Target: a four helix bundle protein from Bacteria, sequence MAYNSFEDLEVWKRACNLAVQTYEIMKNCRDYGLKDQMTRAAVSIASNIAEGAERDSKAEYIRFLHIAKGSAAELRTQVYIVRKINP
Starting antibody Fv, heavy chain then light chain, each numbered sequentially from its own first residue: VH: QVQLVESGGGVVQPGRSLRLSCAASGFTFSDAYMHWVRQAPGKGLEWVAVMGLIGGKKDYVDSVKGRFTISRDNSKNTLYLQMNRLRAEDTAVYYCARDPITFGEDFDDLIYLDIDVWGQGTTVTVSS VL: DIQMTQSPSSLSASVGDRVTITCRASQGIEDFLGWYQQKPGKAPKRLIYAASNLASGVPSRFSGSGSGTEFTLTISSVQPEDFVTYYCLQDYTDPNTFGGGTKVEIK

Predicted complex (target, then binder):
């Protein structure tokens, strides 16, 4: 019962979908280090949303969402690098 | 297109109960903090309760603690306020209000806008 | 609990006047402060969010400023439709709290 609360969040579902899409894009990538870093960054977005939603306050939720935003910036950087390597 | 519609108000005797409902549409209900705010006749606005994103996360103004219970049903896009042991001082117009927090499409914008949309209110009158 | 002291409780102004309304928080609330307008018999309408951001569809004569404990709503040139009641709200912590309200009346 309790686990369904953050699983109801559309923003969490969107983050999970981004993580799945990141894995699918990188599925045939042979640069295993970059693949690992990108997958971790993408999952971190969803994980921070979920953790923030479990906190007691709106201010704490926002704080964790700022961390998720940072992971998104990390992922955007990694996508840019991948595109430069594989035009 | 965002809409909040309260219902369930009425005239009741002290000590009785009422359940208010707020039907939400036009936005992602699950991702918004939801509030009840009331206004007694001729008085200012008083915050009553908040329902957080995760079930069990709720808070109340002291004067209603132990008597009122806020809840949400995300599958029905509906917020509730169960009001027990009503008193004359609970007489007010009760407003439902949303307080959304979300990301822009690429998770590059974090958007939090405070209470931004209110319903039209439902009137509760507690008198003998 | 955070107390919001709103002043003045009422004021009189003529069309075209500059109107200033103040809210003071009993402790720091960063920018978690909104300003709301309420016409008689209607639900409140948001004017300002996060202390200083003008809400969509709100005329540019409205502005908000402040952070921490002192906050101001300014109407640069009051119009006939602005002679209504205004409230501040802090949503930094629960319970959220409104200021006592300011009724702006025509002189």
């Amino acid at each position: 019962m309790a686990y369904n609360s953050f699983e109801d969040l559309e923003v969490w579902k969107r983050a999970c979908n981004l993580a799945v899409q990141t894995y699918e894009i990188m599925k045939n990538c042979r640069d295993y280090g970059l693949k690992d870093q990108m997958t971790r960054a993408a999952v971190s977005i969803a994980s921070n949303i979920a953790e923030g939603a479990e906190r007691d306050s709106k201010a704490e939720y926002i704080r964790f969402l700022h961390i998720a935003k940072g992971s998104a910036a990390e992922l955007r950087t990694q996508v840019y690098i991948v595109r430069k390597i594989n035009p | 297109q965002v809409q909040l519609v309260e219902s369930g108000g009425g005239v009741v005797q002290p000590g009785r109960s009422l359940r208010l409902s707020c039907a939400a549409s036009g936005f992602t209900f699950s991702d918004a903090y939801m509030h009840w705010v009331r206004q007694a006749p001729g008085k200012g606005l008083e915050w009553v309760a908040v329902m957080g994103l995760i079930g069990g996360k709720k808070d109340y103004v002291d004067s209603v603690k132990g008597r009122f219970t806020i809840s949400r049903d995300n599958s029905k896009n509906t917020l509730y306020l169960q009001m027990n042991r009503l008193r004359a001082e609970d007489t007010a117009v009760y407003y439902c209000a949303r307080d959304p927090i979300t990301f822009g499409e690429d998770f590059d914008d974090l958007i939090y806008l405070d209470i931004d949309v209110w319903g039209q209110g439902t009137t509760v009158t507690v008198s003998s | 609990d955070i107390q919001m002291t709103q002043s003045p409780s009422s004021l009189s102004a003529s069309v075209g006047d500059r109107v200033t309304i103040t809210c003071r928080a009993s402790q720091g609330i960063e920018d978690f402060l909104g300003w709301y307008q309420q016409k008689p018999g209607k639900a409140p309408k948001r004017l300002i969010y996060a202390a200083s951001n003008l809400a969509s569809g709100v005329p540019s004569r409205f502005s908000g400023s402040g952070s921490g404990t002192e906050f101001t709503l300014t109407i640069s040139s009051v119009q006939p439709e602005d002679f209504v009641t205004y409230y501040c709200l802090q949503d930094y912590t629960d319970p959220n709290t409104f200021g006592g309200g300011t009724k702006v009346e025509i002189k």
Every structure, contact and binding effect noted here was computed, and none of it was measured.

QC pass | mut heavy-chain F103->L | predicted affinity flag: UP. The substitution was made in the starting design, at a CDR-H3 position facing the target's helices. The old F103 side chain lay against target V11, I49, L65 and K69, while its backbone hydrogen-bonded to R14. L103 kept the backbone bond and the contacts with V11, I49 and L65, and gave up only K69. A likely reason is size: leucine is smaller than phenylalanine but still nonpolar, which suits a patch made mostly of aliphatic side chains. L103 was carried forward, and this variant became the reference.

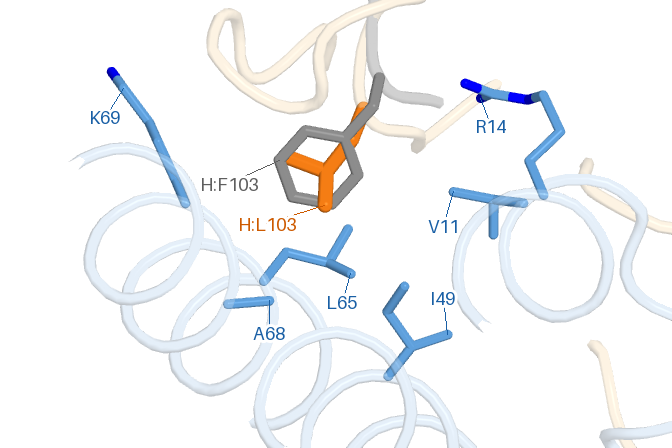
Heavy-chain F103->L in close-up, with the old side chain in gray, the new one in orange and target residues V11, R14, I49, L65, A68 and K69 in blue. These views use one predicted model apiece and draw its polar contacts as dashes; the text counts only contacts that most of the models share.

Binding to the target after heavy-chain Y33->Q: unchanged, tentatively, as predicted. Residue 33 is in CDR-H1, and in the reference its aromatic ring rested on target K58. Q33 kept only a marginal contact with that lysine, while light-chain F32 picked up a contact with it. The tyrosine ring was probably adding little here, since a smaller polar side chain served about as well. Y33 stayed in the reference.

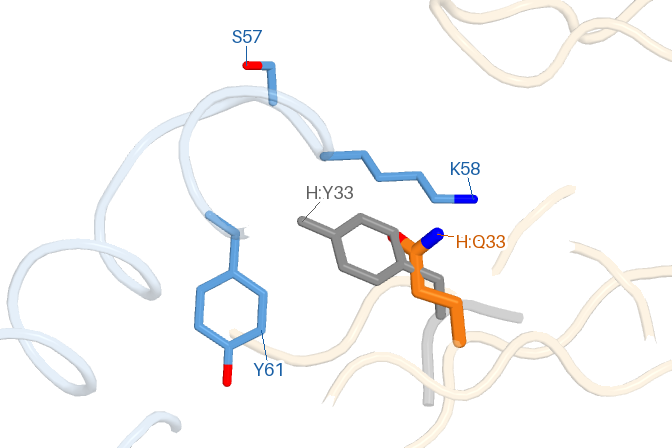
Heavy-chain Y33->Q in close-up, with target residues S57, K58 and Y61.

When heavy-chain L53->F was introduced into the reference, predicted binding to the target held steady. This CDR-H2 residue sat against target L9 and Y61, and F53 touched the same two residues. Nearby, heavy-chain I54 lost its contact with target E54. Leucine and phenylalanine are both hydrophobic, which may be why they were interchangeable beside a leucine and a tyrosine. The larger ring brought no new partner, and L53 was kept.

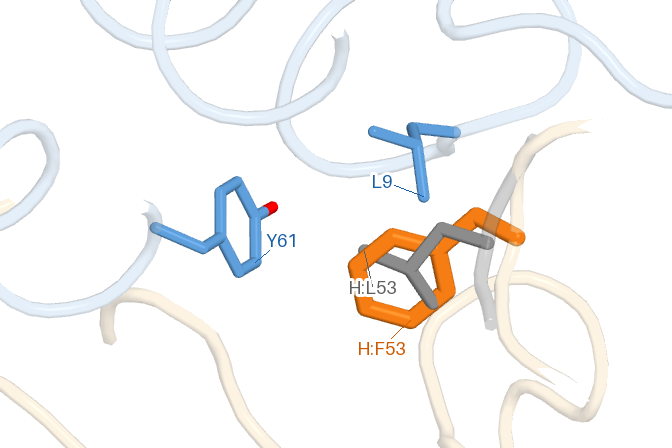
Heavy-chain L53->F in close-up, with target residues L9 and Y61.

Once heavy-chain F107->V was made, the interaction with the target was, by prediction, severely undermined. F107 belongs to CDR-H3, and in the reference its ring was set among target R14, A15, L18 and I45. With V107 the model could not place the antibody on the target reliably, so no replacement contacts can be read. Valine is also hydrophobic but much smaller and has no ring, so it probably left much of that space unfilled. The reference kept F107.

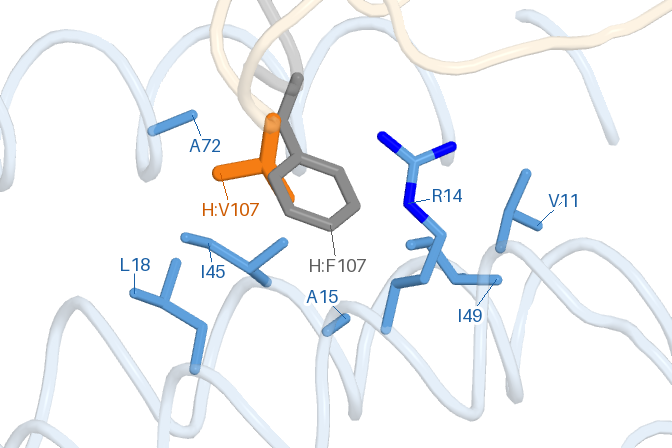
Heavy-chain F107->V in close-up, with target residues V11, R14, A15, L18, I45, I49 and A72.

Note on heavy-chain I101->T: predicted binding stayed put. I101, in CDR-H3, had packed against target K58, Y61 and I62. T101 still reached K58 and I62 but let go of Y61, which heavy-chain Y33 then contacted. Two more contacts appeared, heavy-chain I54 with N4 and F107 with I49, while the backbone bond from heavy-chain E105 to R14 disappeared. The small gains and losses may have offset one another. I101 remained in the reference.

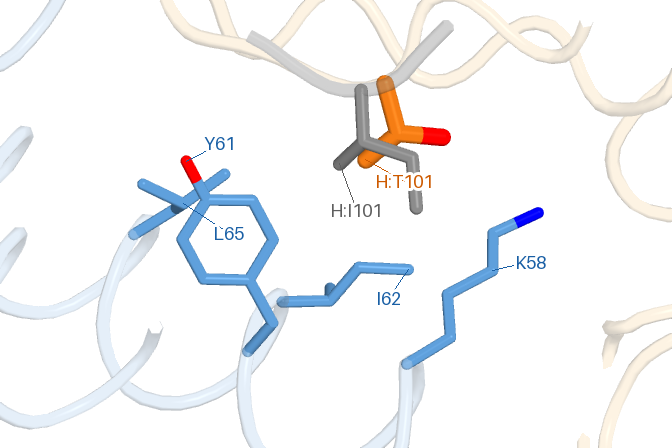
Heavy-chain I101->T in close-up, with target residues K58, Y61, I62 and L65.

QC pass | mut heavy-chain Y33->D | predicted affinity flag: FLAT. This was a second substitution at the CDR-H1 position that leaned on target K58. An acidic side chain near a lysine might be expected to form a salt bridge, yet D33 showed no lasting contact with the target at all. Like Q33, it left the prediction about where it was, which suggests that the Y33 contact with K58 was dispensable. The reference was not changed.

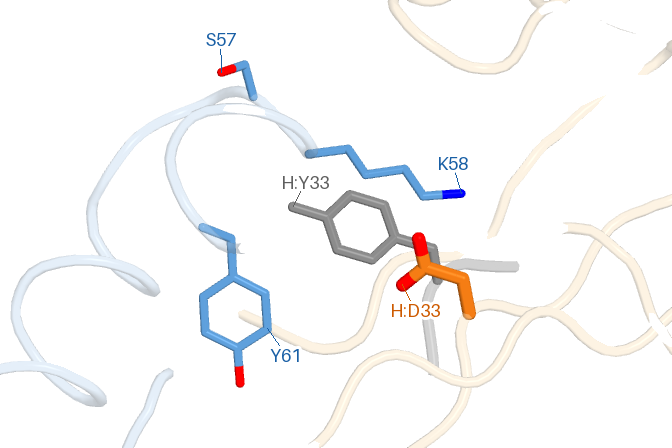
Heavy-chain Y33->D in close-up, with target residues S57, K58 and Y61.

Binding to the target after heavy-chain L110->F: much reduced, tentatively, as predicted. L110 sits in CDR-H3 and packed on target L65 and H66. F110 held both contacts and added I62, so a tally of its own neighbors would have suggested a gain. The visible cost was at heavy-chain L103, which lost its contact with I49. The bulkier ring may have crowded this part of the loop, though the contacts alone do not account for so large a drop. L110 was retained.

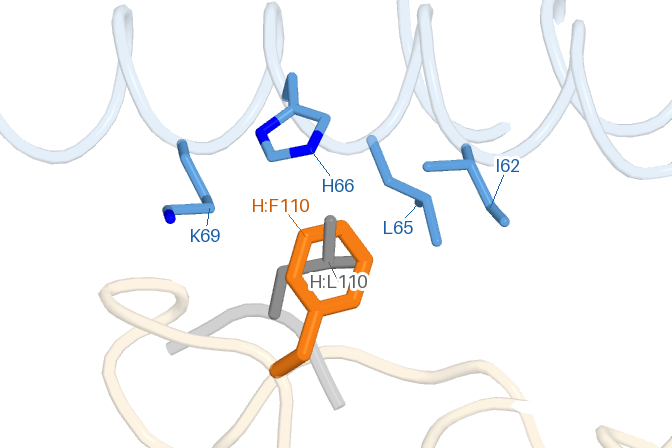
Heavy-chain L110->F in close-up, with target residues I62, L65, H66 and K69.

When heavy-chain I54->H was introduced into the reference, predicted binding to the target held steady. In CDR-H2, I54 had been in contact with target S5, F6, A53 and E54. H54 kept S5, gained N4 and made a side-chain hydrogen bond to the backbone of A53, but lost its packing on F6 and E54. The new polar bond may have made up for the hydrophobic contact that was lost. I54 stayed.

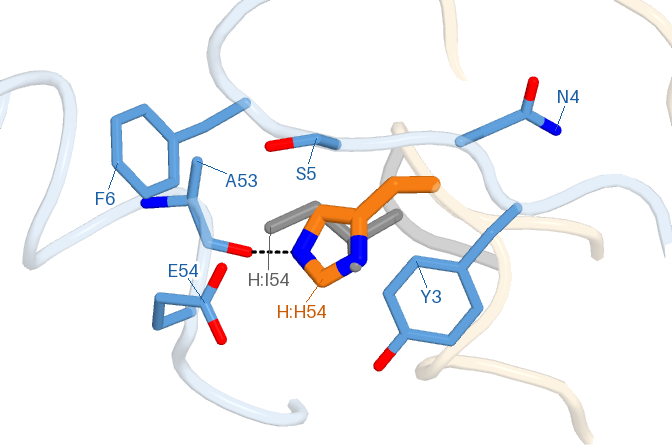
Heavy-chain I54->H in close-up, with target residues Y3, N4, S5, F6, A53 and E54.

Once heavy-chain F107->Y was made, the interaction with the target was, by prediction, severely undermined. Y107 still packed on all four target residues that F107 had touched, R14, A15, L18 and I45, and added A72. Its side chain also hydrogen-bonded to the backbone of V11 and A15. Against that, heavy-chain E105 lost its backbone bond to R14. Tyrosine is phenylalanine plus a polar hydroxyl, and that group was probably unwelcome in a largely nonpolar site, even with hydrogen-bond partners in reach. F107 was kept again.

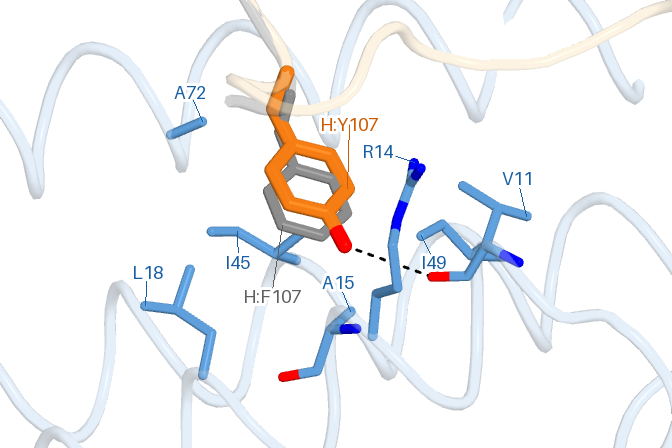
Heavy-chain F107->Y in close-up, with target residues V11, R14, A15, L18, I45, I49 and A72.

Note on heavy-chain F107->P: predicted binding went down, and by a wide margin. As with V107, the model gave no dependable placement on the target, so the fate of the contacts with R14, A15, L18 and I45 is unknown. Proline is small, lacks an aromatic ring and restricts the backbone, and any of these could have hurt a CDR-H3 loop that relied on F107. The reference still carried F107.

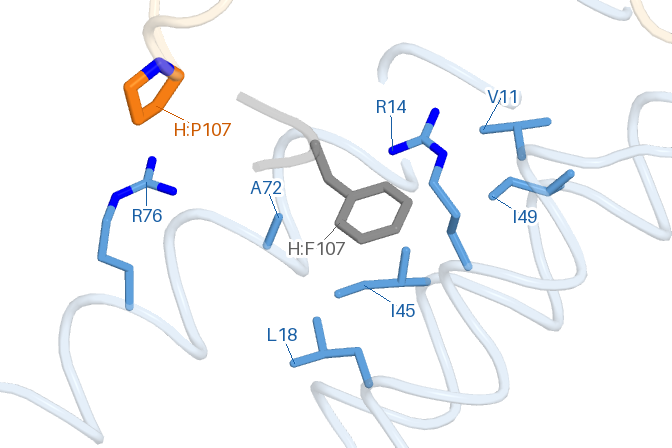
Heavy-chain F107->P in close-up, with the variant laid onto the earlier design's pose and target residues V11, R14, L18, I45, I49, A72 and R76 drawn.

QC pass | mut light-chain D91->G | predicted affinity flag: UP. D91 lies in CDR-L3, where its acidic side chain formed a salt bridge with target K58. G91 has no side chain to do that, but its backbone hydrogen-bonded to the same lysine. Heavy-chain D99 also pairs with K58, so the second acidic group was perhaps expendable. That would explain why the loss was tolerated better than it explains the gain. G91 was carried forward alongside L103, and this variant became the new reference.

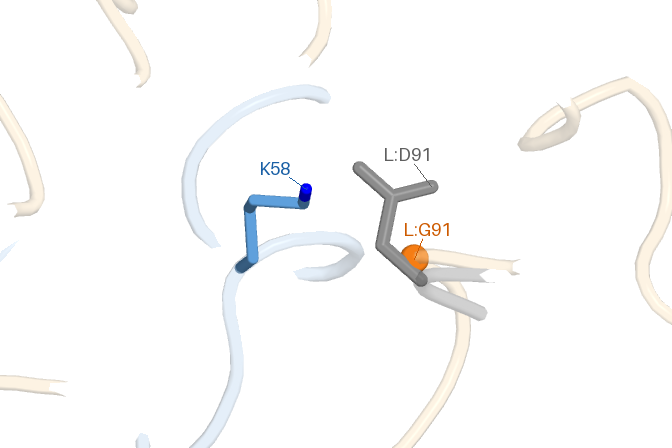
Light-chain D91->G in close-up, with target residue K58.

Binding to the target after heavy-chain F107->Y, now tested beside light-chain G91: reduced, tentatively, as predicted. The drop was plain, though not as large as in the earlier background. Y107 again covered R14, A15, L18, I45 and A72, and again bonded through its side chain to the backbone of V11 and A15. The bond from heavy-chain E105 to R14 was lost once more, and heavy-chain K57 exchanged a bond to the backbone of A53 for a salt bridge with D56. The same inference holds: the added hydroxyl probably cost more than its bonds returned. F107 remained.

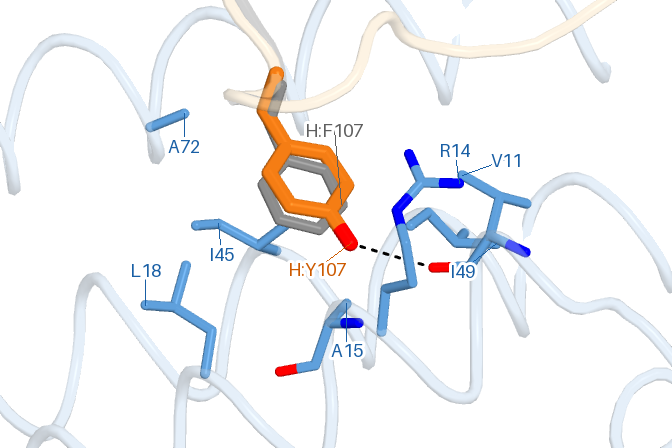
Heavy-chain F107->Y in close-up in the later reference, with target residues V11, R14, A15, L18, I45, I49 and A72.

When heavy-chain I54->V was introduced into the reference, predicted binding to the target held steady. I54 now touched N4 as well as S5, F6, A53 and E54. V54, slightly shorter but just as nonpolar, kept S5, F6 and A53 and lost N4 and E54. The contacts at the edge of this CDR-H2 site were probably worth little. I54 was left in place.

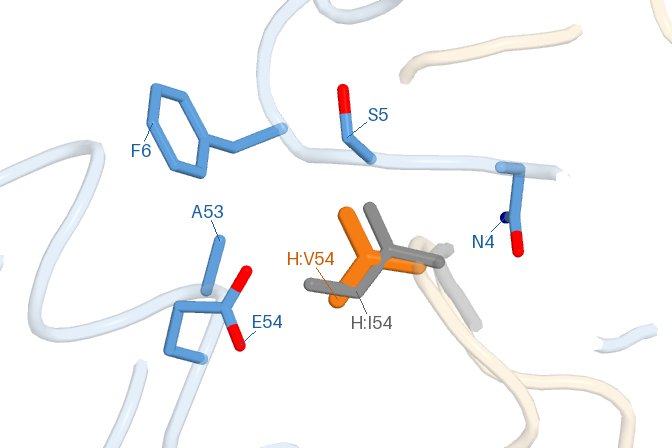
Heavy-chain I54->V in close-up, with target residues N4, S5, F6, A53 and E54.

Once heavy-chain L103->Q was made, the interaction with the target was, by prediction, severely undermined. L103 had packed on V11, I49 and L65 and bonded to R14 through its backbone. Q103 had no stable contact with the target. Heavy-chain F107 gained V11 and D99 gained packing on K58, but light-chain G91 lost its backbone bond to K58, and heavy-chain K57 changed partners among the target's loop residues. Glutamine is polar, so it was probably a poor match for the aliphatic patch that had accepted both phenylalanine and leucine. L103 stayed.

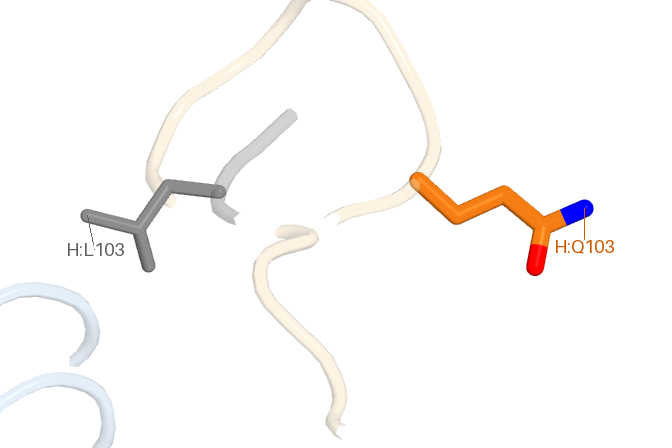
Heavy-chain L103->Q in close-up, with the old binder laid onto the new pose and no target residue close enough to be drawn.

Note on heavy-chain D31->Y: predicted binding went down. In CDR-H1, D31 packed on target L9 and E10, and its side chain hydrogen-bonded to the backbone of E10 and V11. Y31 kept only the packing on E10. Nearby, heavy-chain T28 lost its contact with E10, S30 its bond to the backbone of D8, and G55 its backbone pairing with N4. The larger aromatic side chain probably could not stand in for the compact, charged aspartate. D31 was kept.

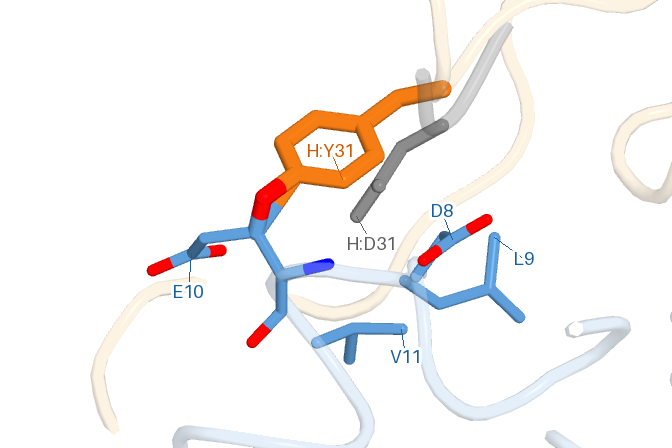
Heavy-chain D31->Y in close-up, with target residues D8, L9, E10 and V11.

QC pass | mut heavy-chain G56->S | predicted affinity flag: FLAT. G56, in CDR-H2, had only grazed target Y3, and S56 made no lasting contact. Next to it, heavy-chain K57 gave up bonds to the backbone of A53 and R55 and formed a salt bridge with D56. That exchange may have balanced out. G56 remained in the reference.

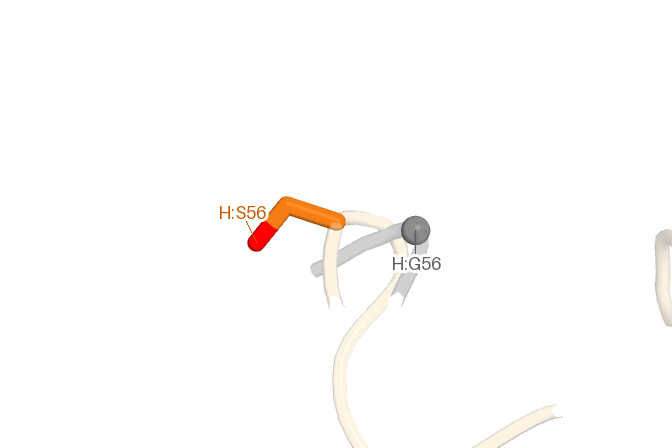
Heavy-chain G56->S in close-up, with no target residue close enough to be drawn.

The best design overall was therefore the starting antibody with two substitutions, heavy-chain F103->L and light-chain D91->G, and it was predicted to bind better than the start: VH: QVQLVESGGGVVQPGRSLRLSCAASGFTFSDAYMHWVRQAPGKGLEWVAVMGLIGGKKDYVDSVKGRFTISRDNSKNTLYLQMNRLRAEDTAVYYCARDPITLGEDFDDLIYLDIDVWGQGTTVTVSS VL: DIQMTQSPSSLSASVGDRVTITCRASQGIEDFLGWYQQKPGKAPKRLIYAASNLASGVPSRFSGSGSGTEFTLTISSVQPEDFVTYYCLQGYTDPNTFGGGTKVEIK

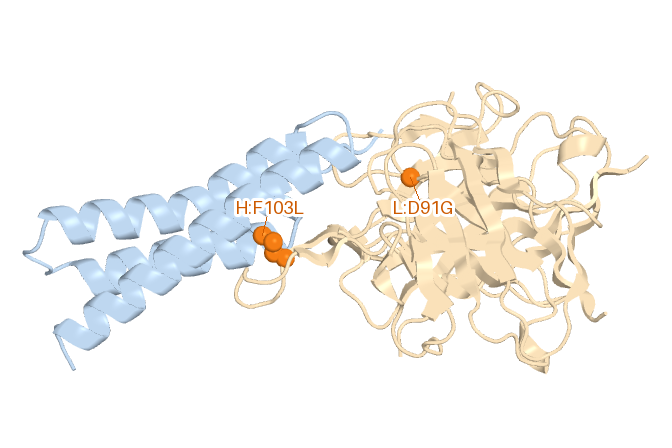
The whole final complex, with the target in pale blue, the binder in pale orange and the side chains that differ from the start shown as orange spheres.

Taken together, the predictions favor a binder that meets this target's helices with a nonpolar CDR-H3. Heavy-chain position 107 was the most demanding: it wanted phenylalanine against R14, A15, L18 and I45, and valine, proline and tyrosine all lost ground. Position 103 wanted a nonpolar side chain against V11, I49 and L65, with leucine favored over phenylalanine and glutamine to be avoided. Position 110 favored leucine over the bulkier phenylalanine. In CDR-H1, D31 was worth keeping for its side-chain bonds to the backbone of E10 and V11, and tyrosine was a poor substitute.

At K58, the predictions favored glycine over aspartate at light-chain position 91, with heavy-chain D99 still supplying an acidic partner; D99 itself was never varied. Heavy-chain positions 33, 53, 54, 56 and 101 tolerated the few changes tried, so they look like places to adjust other properties, not sources of stronger predicted binding. Extra contacts were no guarantee either: F110 and Y107 both gained neighbors and were still predicted to bind less well.